Designing a nanobody against the ribonuclease P protein component

Our target is the bacterial ribonuclease P protein component: MKSIYRLKKNYQYNYVYKHSQSVADNYFVLLYTKSNVKQTKFGFSVSKKFGHAVQRNRIRRQMKAAVSGLIDEVKCGYNAIFIPRKSEPYDYATIVDSFRKLLARAEMLQ

Our starting nanobody, numbered sequentially along its chain, is: DVQLVESGGGLVQPGGSLRLSCAASESISSDYPMAWYRQGPGEQRELVAVIIARGNPNYADSVKGRFTISRDNAKNMVYLLMSNLRPEDTAVYYCNRIAGEPWGQGTQVTVSS

In silico complex, binder last:
Amino acid sequence: MKSIYRLKKNYQYNYVYKHSQSVADNYFVLLYTKSNVKQTKFGFSVSKKFGHAVQRNRIRRQMKAAVSGLIDEVKCGYNAIFIPRKSEPYDYATIVDSFRKLLARAEMLQ
Amino acid sequence: DVQLVESGGGLVQPGGSLRLSCAASESISSDYPMAWYRQGPGEQRELVAVIIARGNPNYADSVKGRFTISRDNAKNMVYLLMSNLRPEDTAVYYCNRIAGEPWGQGTQVTVSS
Repeated sequence: MKSIYRLKKNYQYNYVYKHSQSVADNYFVLLYTKSNVKQTKFGFSVSKKFGHAVQRNRIRRQMKAAVSGLIDEVKCGYNAIFIPRKSEPYDYATIVDSFRKLLARAEMLQ
Repeated sequence: DVQLVESGGGLVQPGGSLRLSCAASESISSDYPMAWYRQGPGEQRELVAVIIARGNPNYADSVKGRFTISRDNAKNMVYLLMSNLRPEDTAVYYCNRIAGEPWGQGTQVTVSS
């Protein structure tokens, strides 16, 4: 995923945590807030209680790939964080479907 | 760092109720999302409830309609009210700020037939 689409710094994550609305399904929670920045940015928050490092890294890679595949459908001007409920949710197609539905509920799709 | 201590677990019969408490060592802004997680025997950890700064809480489907997360910011407390408990709710329950550290020791809930 290109770095222009990523939340990188703790203060960016903390801002979303403090100011966000949320939508969720069985697999993910999406926290989001409107911003005046040009490009929507995404972060990913995977708790250490979620699983082993390999499992956490796998779900992070899957989430990044899912956002990369959807990025052209996403509106500008948001900061958002995806949070998995489990370390191994359903297959990759399920992740993409969940992300698209959650982004739609957040009114973040073009 | 905020320290979080979970309490209120115990042994309960199926159909019973428990209220879990999460005490914070210092004031936590009501603007931070708080969460309850659980891990049952031989199971992966799962996020079961989230309370956000502004809006309705979110729940896993397995507990929706039976569990209620709430907070009392004046007392620095987060609660999980569990009702109509089932054996599959047996787990160690943990609370934290979302993506927060460190973690407490948790509180054991056992639902035995």

Every effect reported here comes from a computed assessment of a predicted structure, so neither structures nor outcomes are measured.

We begin with the binder replacement D31N in CDR1, where the aspartate rests against target K18. The predicted effect on binding is favorable, and this candidate becomes our reference, the best design so far. Asparagine keeps the contact, while binder E46 loses its salt bridge to target K86, so the contacts don't explain the gain.

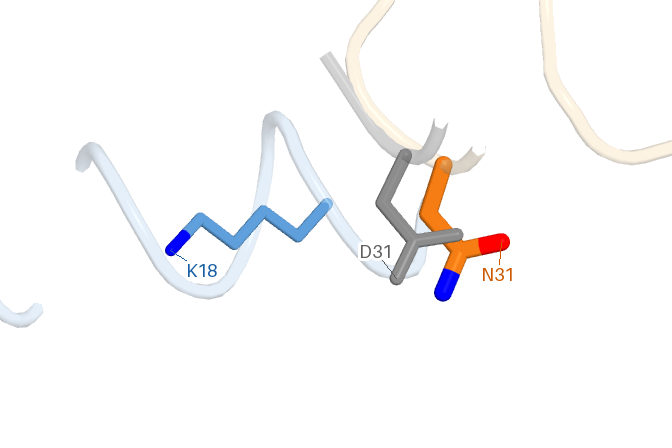
D31N beside target K18, with the old side chain gray, the new one orange and target residues blue. The close-ups each come from a single predicted structure, whose polar contacts are dashed; the text counts only contacts that most of the models share.

Next is A53V in CDR2, where alanine has no consistent partner. The prediction is affinity-enhancing, and we keep it. Valine reaches target K18 as binder N31 and Y32 ease away from it. The lysine's hydrocarbon stem probably suits a small hydrophobic neighbor.

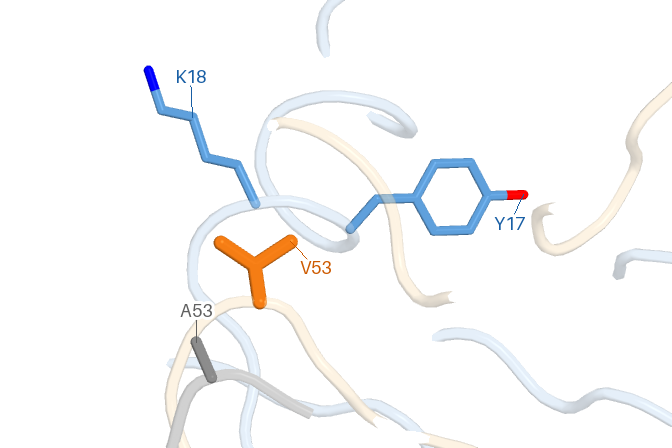
A53V with target Y17 and K18.

P33L replaces a CDR1 proline lying against target Y17. When you put it in, predicted affinity falls sharply. The binder can no longer be placed reliably, perhaps because proline's compact, rigid ring shapes this loop.

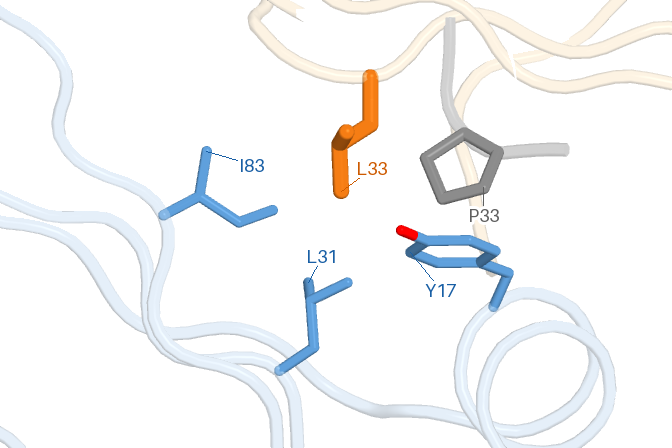
P33L with target Y17, L31 and I83.

Y32E/Y59W changes one tyrosine that hydrogen-bonds to target N14 and leans on Y17, and another that grazes target R85. The computed verdict is strongly unfavorable. No dependable binding arrangement emerges. Losing the ring beside Y17 may matter, but we can't separate the replacements.

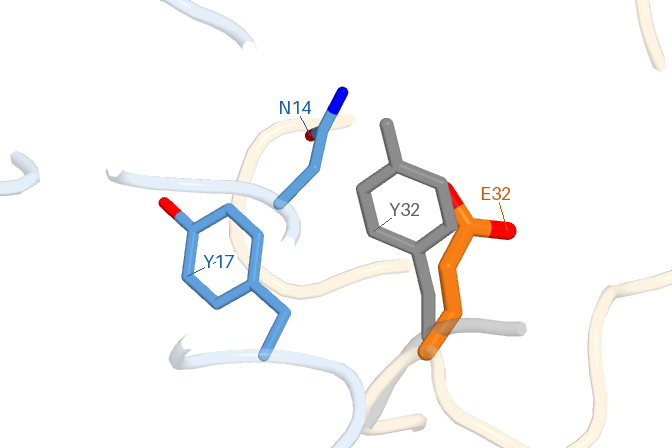
Y32E, laid onto the earlier design's pose, with target N14 and Y17.

R54L replaces a CDR2 arginine that just brushes target S20. It is predicted to be strongly affinity-reducing. Leucine does settle against target H19, so this position may need a long, positively charged side chain more than hydrophobic contact.

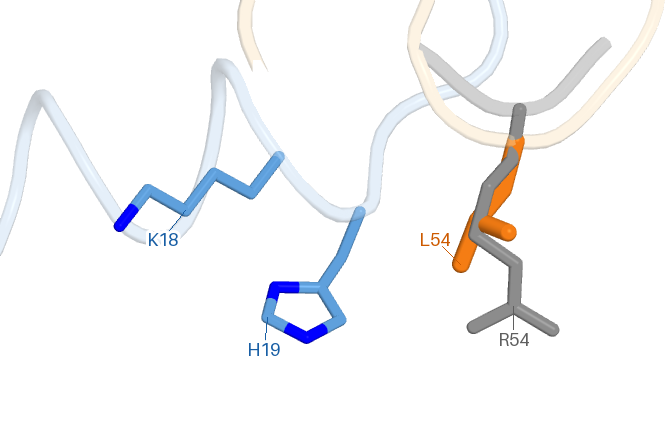
R54L with target K18 and H19.

N31L/E101W alters an asparagine skimming target K18 and a CDR3 glutamate resting on target K48. With both in, modelled affinity drops steeply. The complex is too uncertain to read contacts from, and either replacement could be responsible.

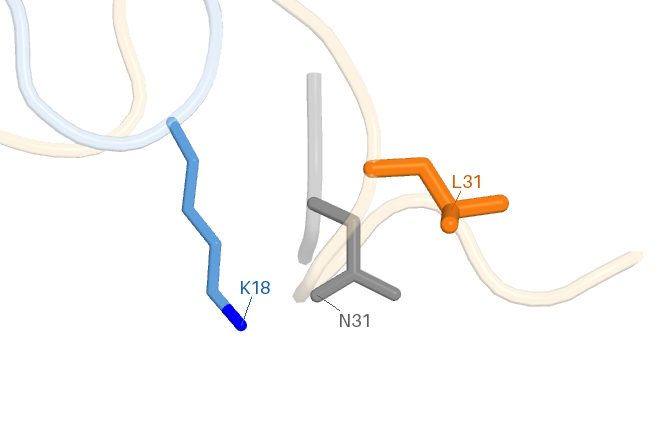
N31L with target K18.

A99L enlarges a CDR3 alanine that lightly touches target Y17 and S45. For predicted binding, the call is strongly unfavorable. Leucine presses against S45, and the likely trouble is too much bulk in a small space.

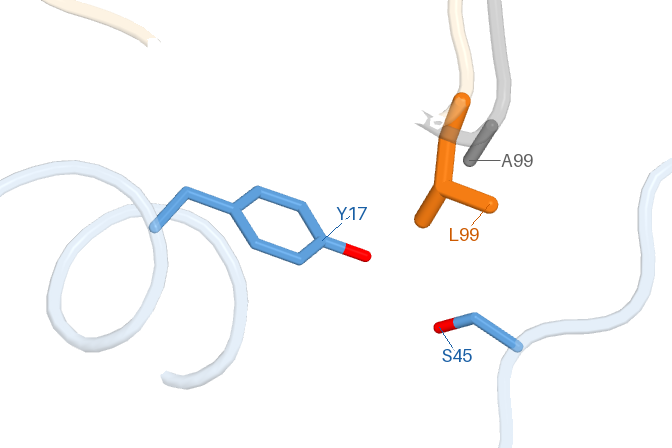
A99L with target Y17 and S45.

E101D shortens the glutamate lying along target K48. We label it affinity-reducing in the prediction. Aspartate keeps the charge but hardly reaches the lysine, suggesting that length matters here.

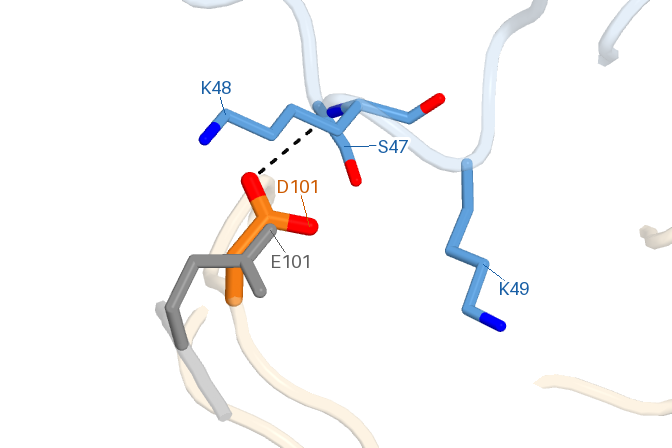
E101D with target S47, K48 and K49.

In CDR2, I52T/R54K changes the isoleucine against target Q21 and S22 and the arginine near target S20. Put these in, and expected affinity rises, giving us a new reference. Threonine stays on Q21, while lysine meets target H19 and hydrogen-bonds to its backbone. Binder N31 gains hydrogen bonding to target K18, as does binder N56 to S22. This polar network plausibly helps, though the credit belongs to the pair.

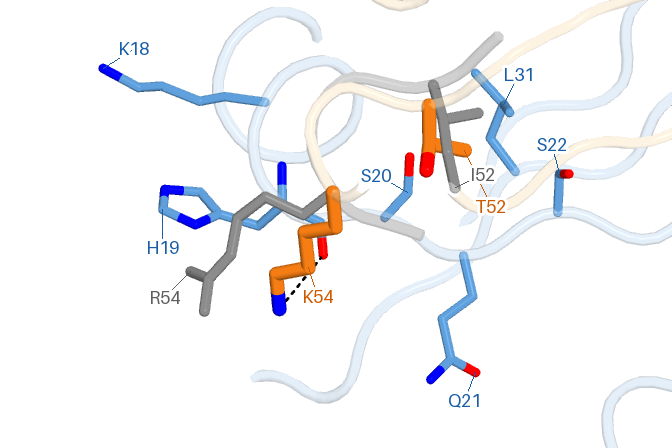
I52T/R54K with target K18, H19, S20, Q21 and S22.

Now consider N58D/G100A. The CDR2 asparagine hydrogen-bonds to target S22 and R85 and touches A24, while the CDR3 glycine has no lasting contact. The computed effect on binding is strongly unfavorable. Aspartate shifts to target V23 and A24 and forms a salt bridge with target R105, binder N56 lets go of S22, and alanine finds no partner. The disrupted network may outweigh the new bridge, but neither replacement is tested alone.

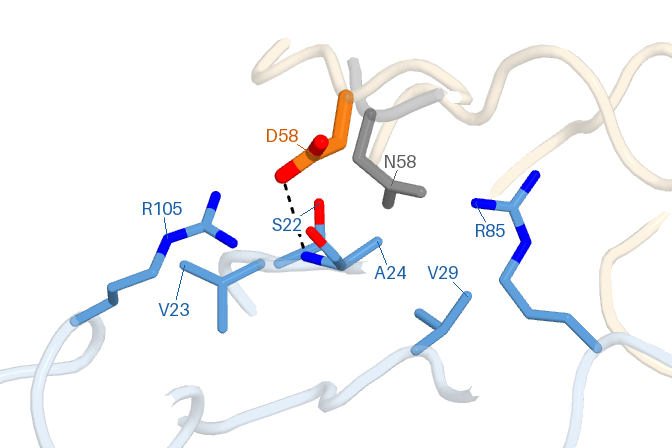
N58D with target S22, V23, A24, R85 and R105.

V53F puts a ring where valine meets target K18. The prediction reads affinity-reducing. Phenylalanine only skims target Y17 and K18, and hydrogen bonds from binder N31 to K18 and binder K54 to target H19 disappear. The ring seems too large to sit without disturbing its neighbors.

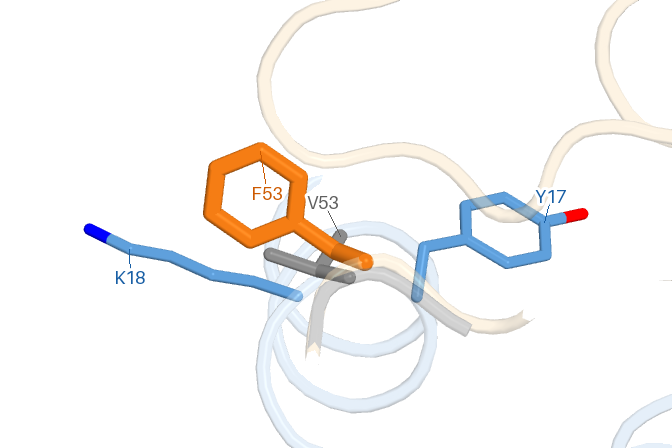
V53F with target Y17 and K18.

N31H exchanges the asparagine that hydrogen-bonds to target K18. When you make this replacement, predicted affinity holds, and the reference stays. Histidine makes the same bond, so it apparently does the same job.

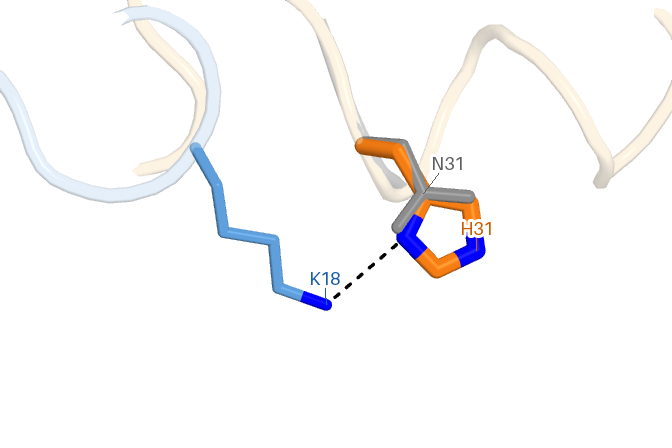
N31H with target K18.

V50L lengthens a CDR2 valine at the edge of target V29. The modelled effect on binding is favorable, and we carry it forward. Leucine lightly touches target S22, V29 and L31, and binder N58 now lies against V29 too. It probably fills a little spare room on this largely hydrophobic patch of strands.

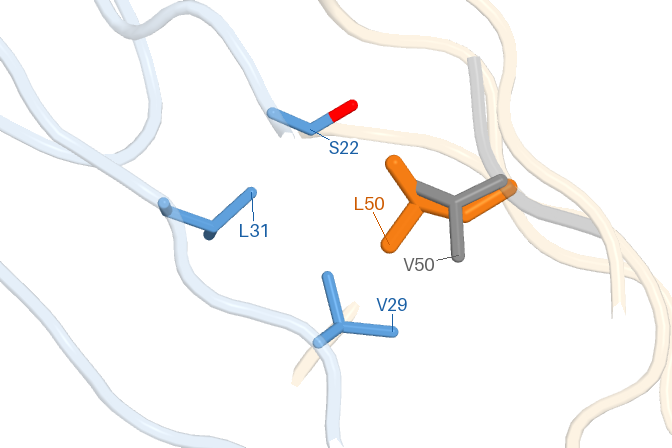
V50L with target S22, V29 and L31.

A99S adds a hydroxyl to the alanine, which now rests on target Y17. It is computed to be affinity-neutral, so we keep alanine. Serine hydrogen-bonds to target Y17 and S45, perhaps just repaying the cost of shedding water. Set beside leucine's result, this suggests small size is what counts.

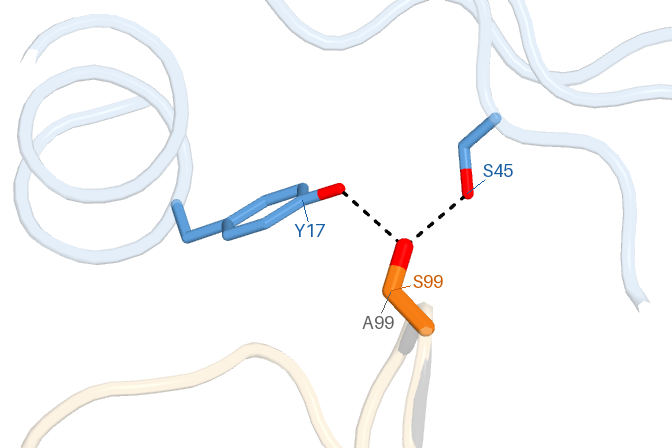
A99S with target Y17 and S45.

K54R restores arginine where lysine lies against target H19. With it in place, expected affinity holds, and lysine stays in the reference. Arginine only brushes target H19, S20 and Q21. Either long, basic residue seems acceptable, hinting that I52T mattered in the earlier pair.

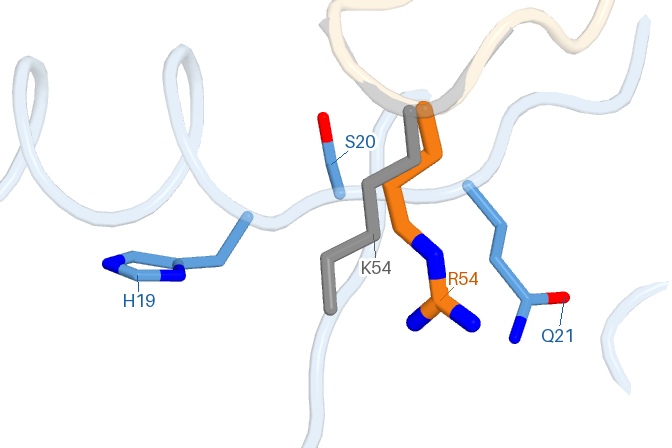
K54R with target H19, S20 and Q21.

L50F enlarges the leucine that grazes target S22, V29 and L31. The predicted call on binding is unfavorable. Phenylalanine sits firmly on target S22, A24 and V29, but binder L47 loses its backbone-to-backbone hydrogen bond with target R85. Binder N58 also loses its bond to S22, and binder T52 leaves target Q21. The ring likely wedges these contacts apart.

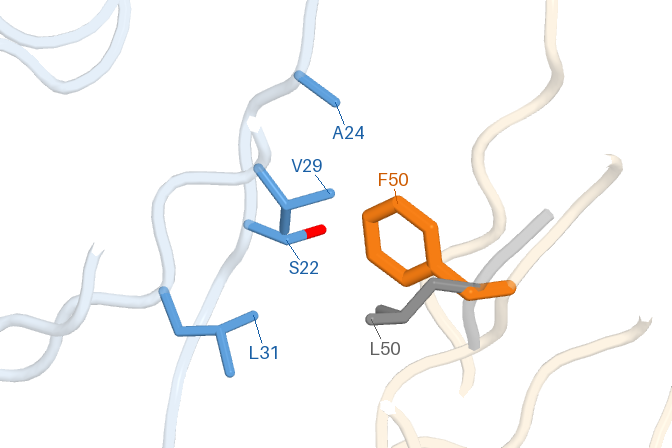
L50F with target S22, A24, V29 and L31.

Y59L replaces a CDR2 tyrosine linked to target R85 by a backbone hydrogen bond. Our predicted label is affinity-neutral, and we leave it out. Leucine scarcely touches R85, binder A60 slips off that arginine, and binder N58 leaves target V29. These particular contacts appear dispensable.

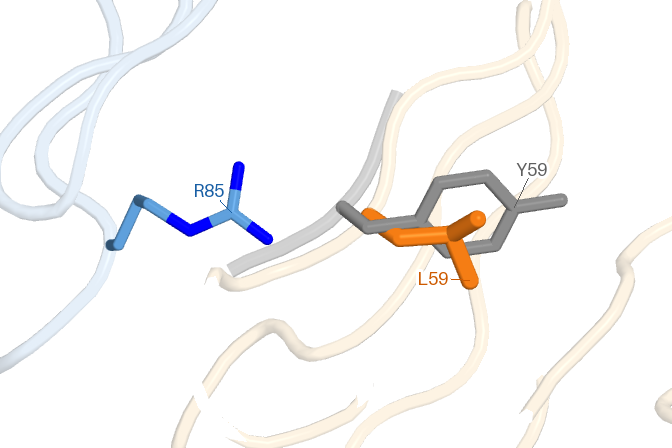
Y59L with target R85.

S30K/I98T changes a CDR1 serine just within reach of target K18 and a CDR3 isoleucine against target Y17 and I83. When you add both, modelled affinity holds, leaving the reference unchanged. Lysine remains peripheral, and threonine keeps only I83, which may be enough, although opposing effects could cancel.

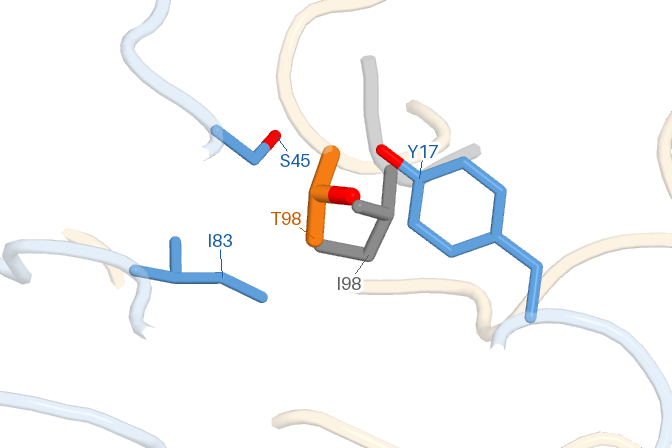
I98T with target Y17, S45 and I83.

N31L/N58S replaces one asparagine hydrogen-bonded to target K18, and another that bonds to target S22 and R85 while touching A24 and V29. The computed verdict on binding is unfavorable. Leucine merely grazes target Y17 and K18. Serine keeps the S22 bond and meets target V23, but gives up R85, A24 and V29. Lost hydrogen bonding at either site could explain the decline.

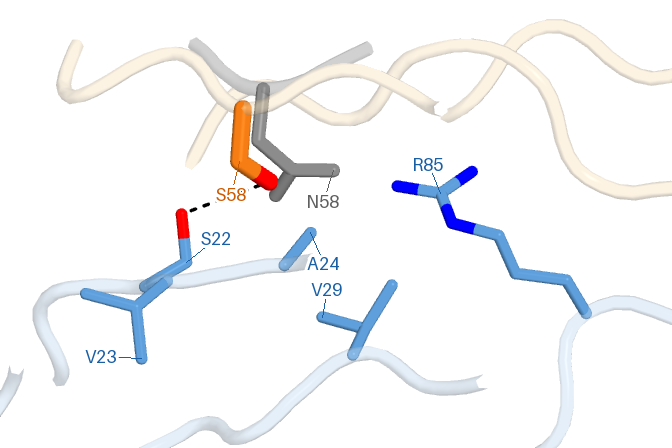
N58S with target S22, V23, A24, V29 and R85.

Our best design overall therefore carries D31N/V50L/I52T/A53V/R54K. Its interface is modelled with confidence, and it is predicted to bind far better than the starting nanobody.

Its sequence is: DVQLVESGGGLVQPGGSLRLSCAASESISSNYPMAWYRQGPGEQRELVALITVKGNPNYADSVKGRFTISRDNAKNMVYLLMSNLRPEDTAVYYCNRIAGEPWGQGTQVTVSS

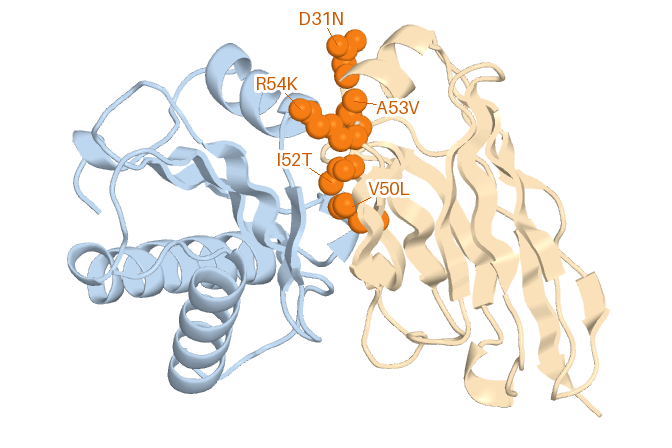
The whole final complex, with the target pale blue, the binder pale orange and side chains that differ from the start as orange spheres.

So what does this target want? The predictions favor a CDR2 that meets the target's stretch from K18 to A24, and nearby V29, with moderate bulk and well-placed polar groups. On the binder, that means leucine at 50 and valine at 53, with phenylalanine avoided at both. It also means threonine at 52, lysine or arginine rather than leucine at 54, and asparagines at 56 and 58 to hydrogen-bond with target S22.

Around target Y17 and K18, the predictions favor keeping binder Y32 and P33, with asparagine or histidine at 31 and a small residue, alanine or serine, at 99. At binder position 101, near target K48, glutamate is preferred to the shorter aspartate. The framework contributes too, with binder L47 bonded to the backbone of target R85 and binder W103 against target K49, though no candidate replaces either. Above all, the predictions argue against extra bulk or new contacts that come at the cost of the hydrogen bonds around target K18 and S22 or that backbone pairing with R85.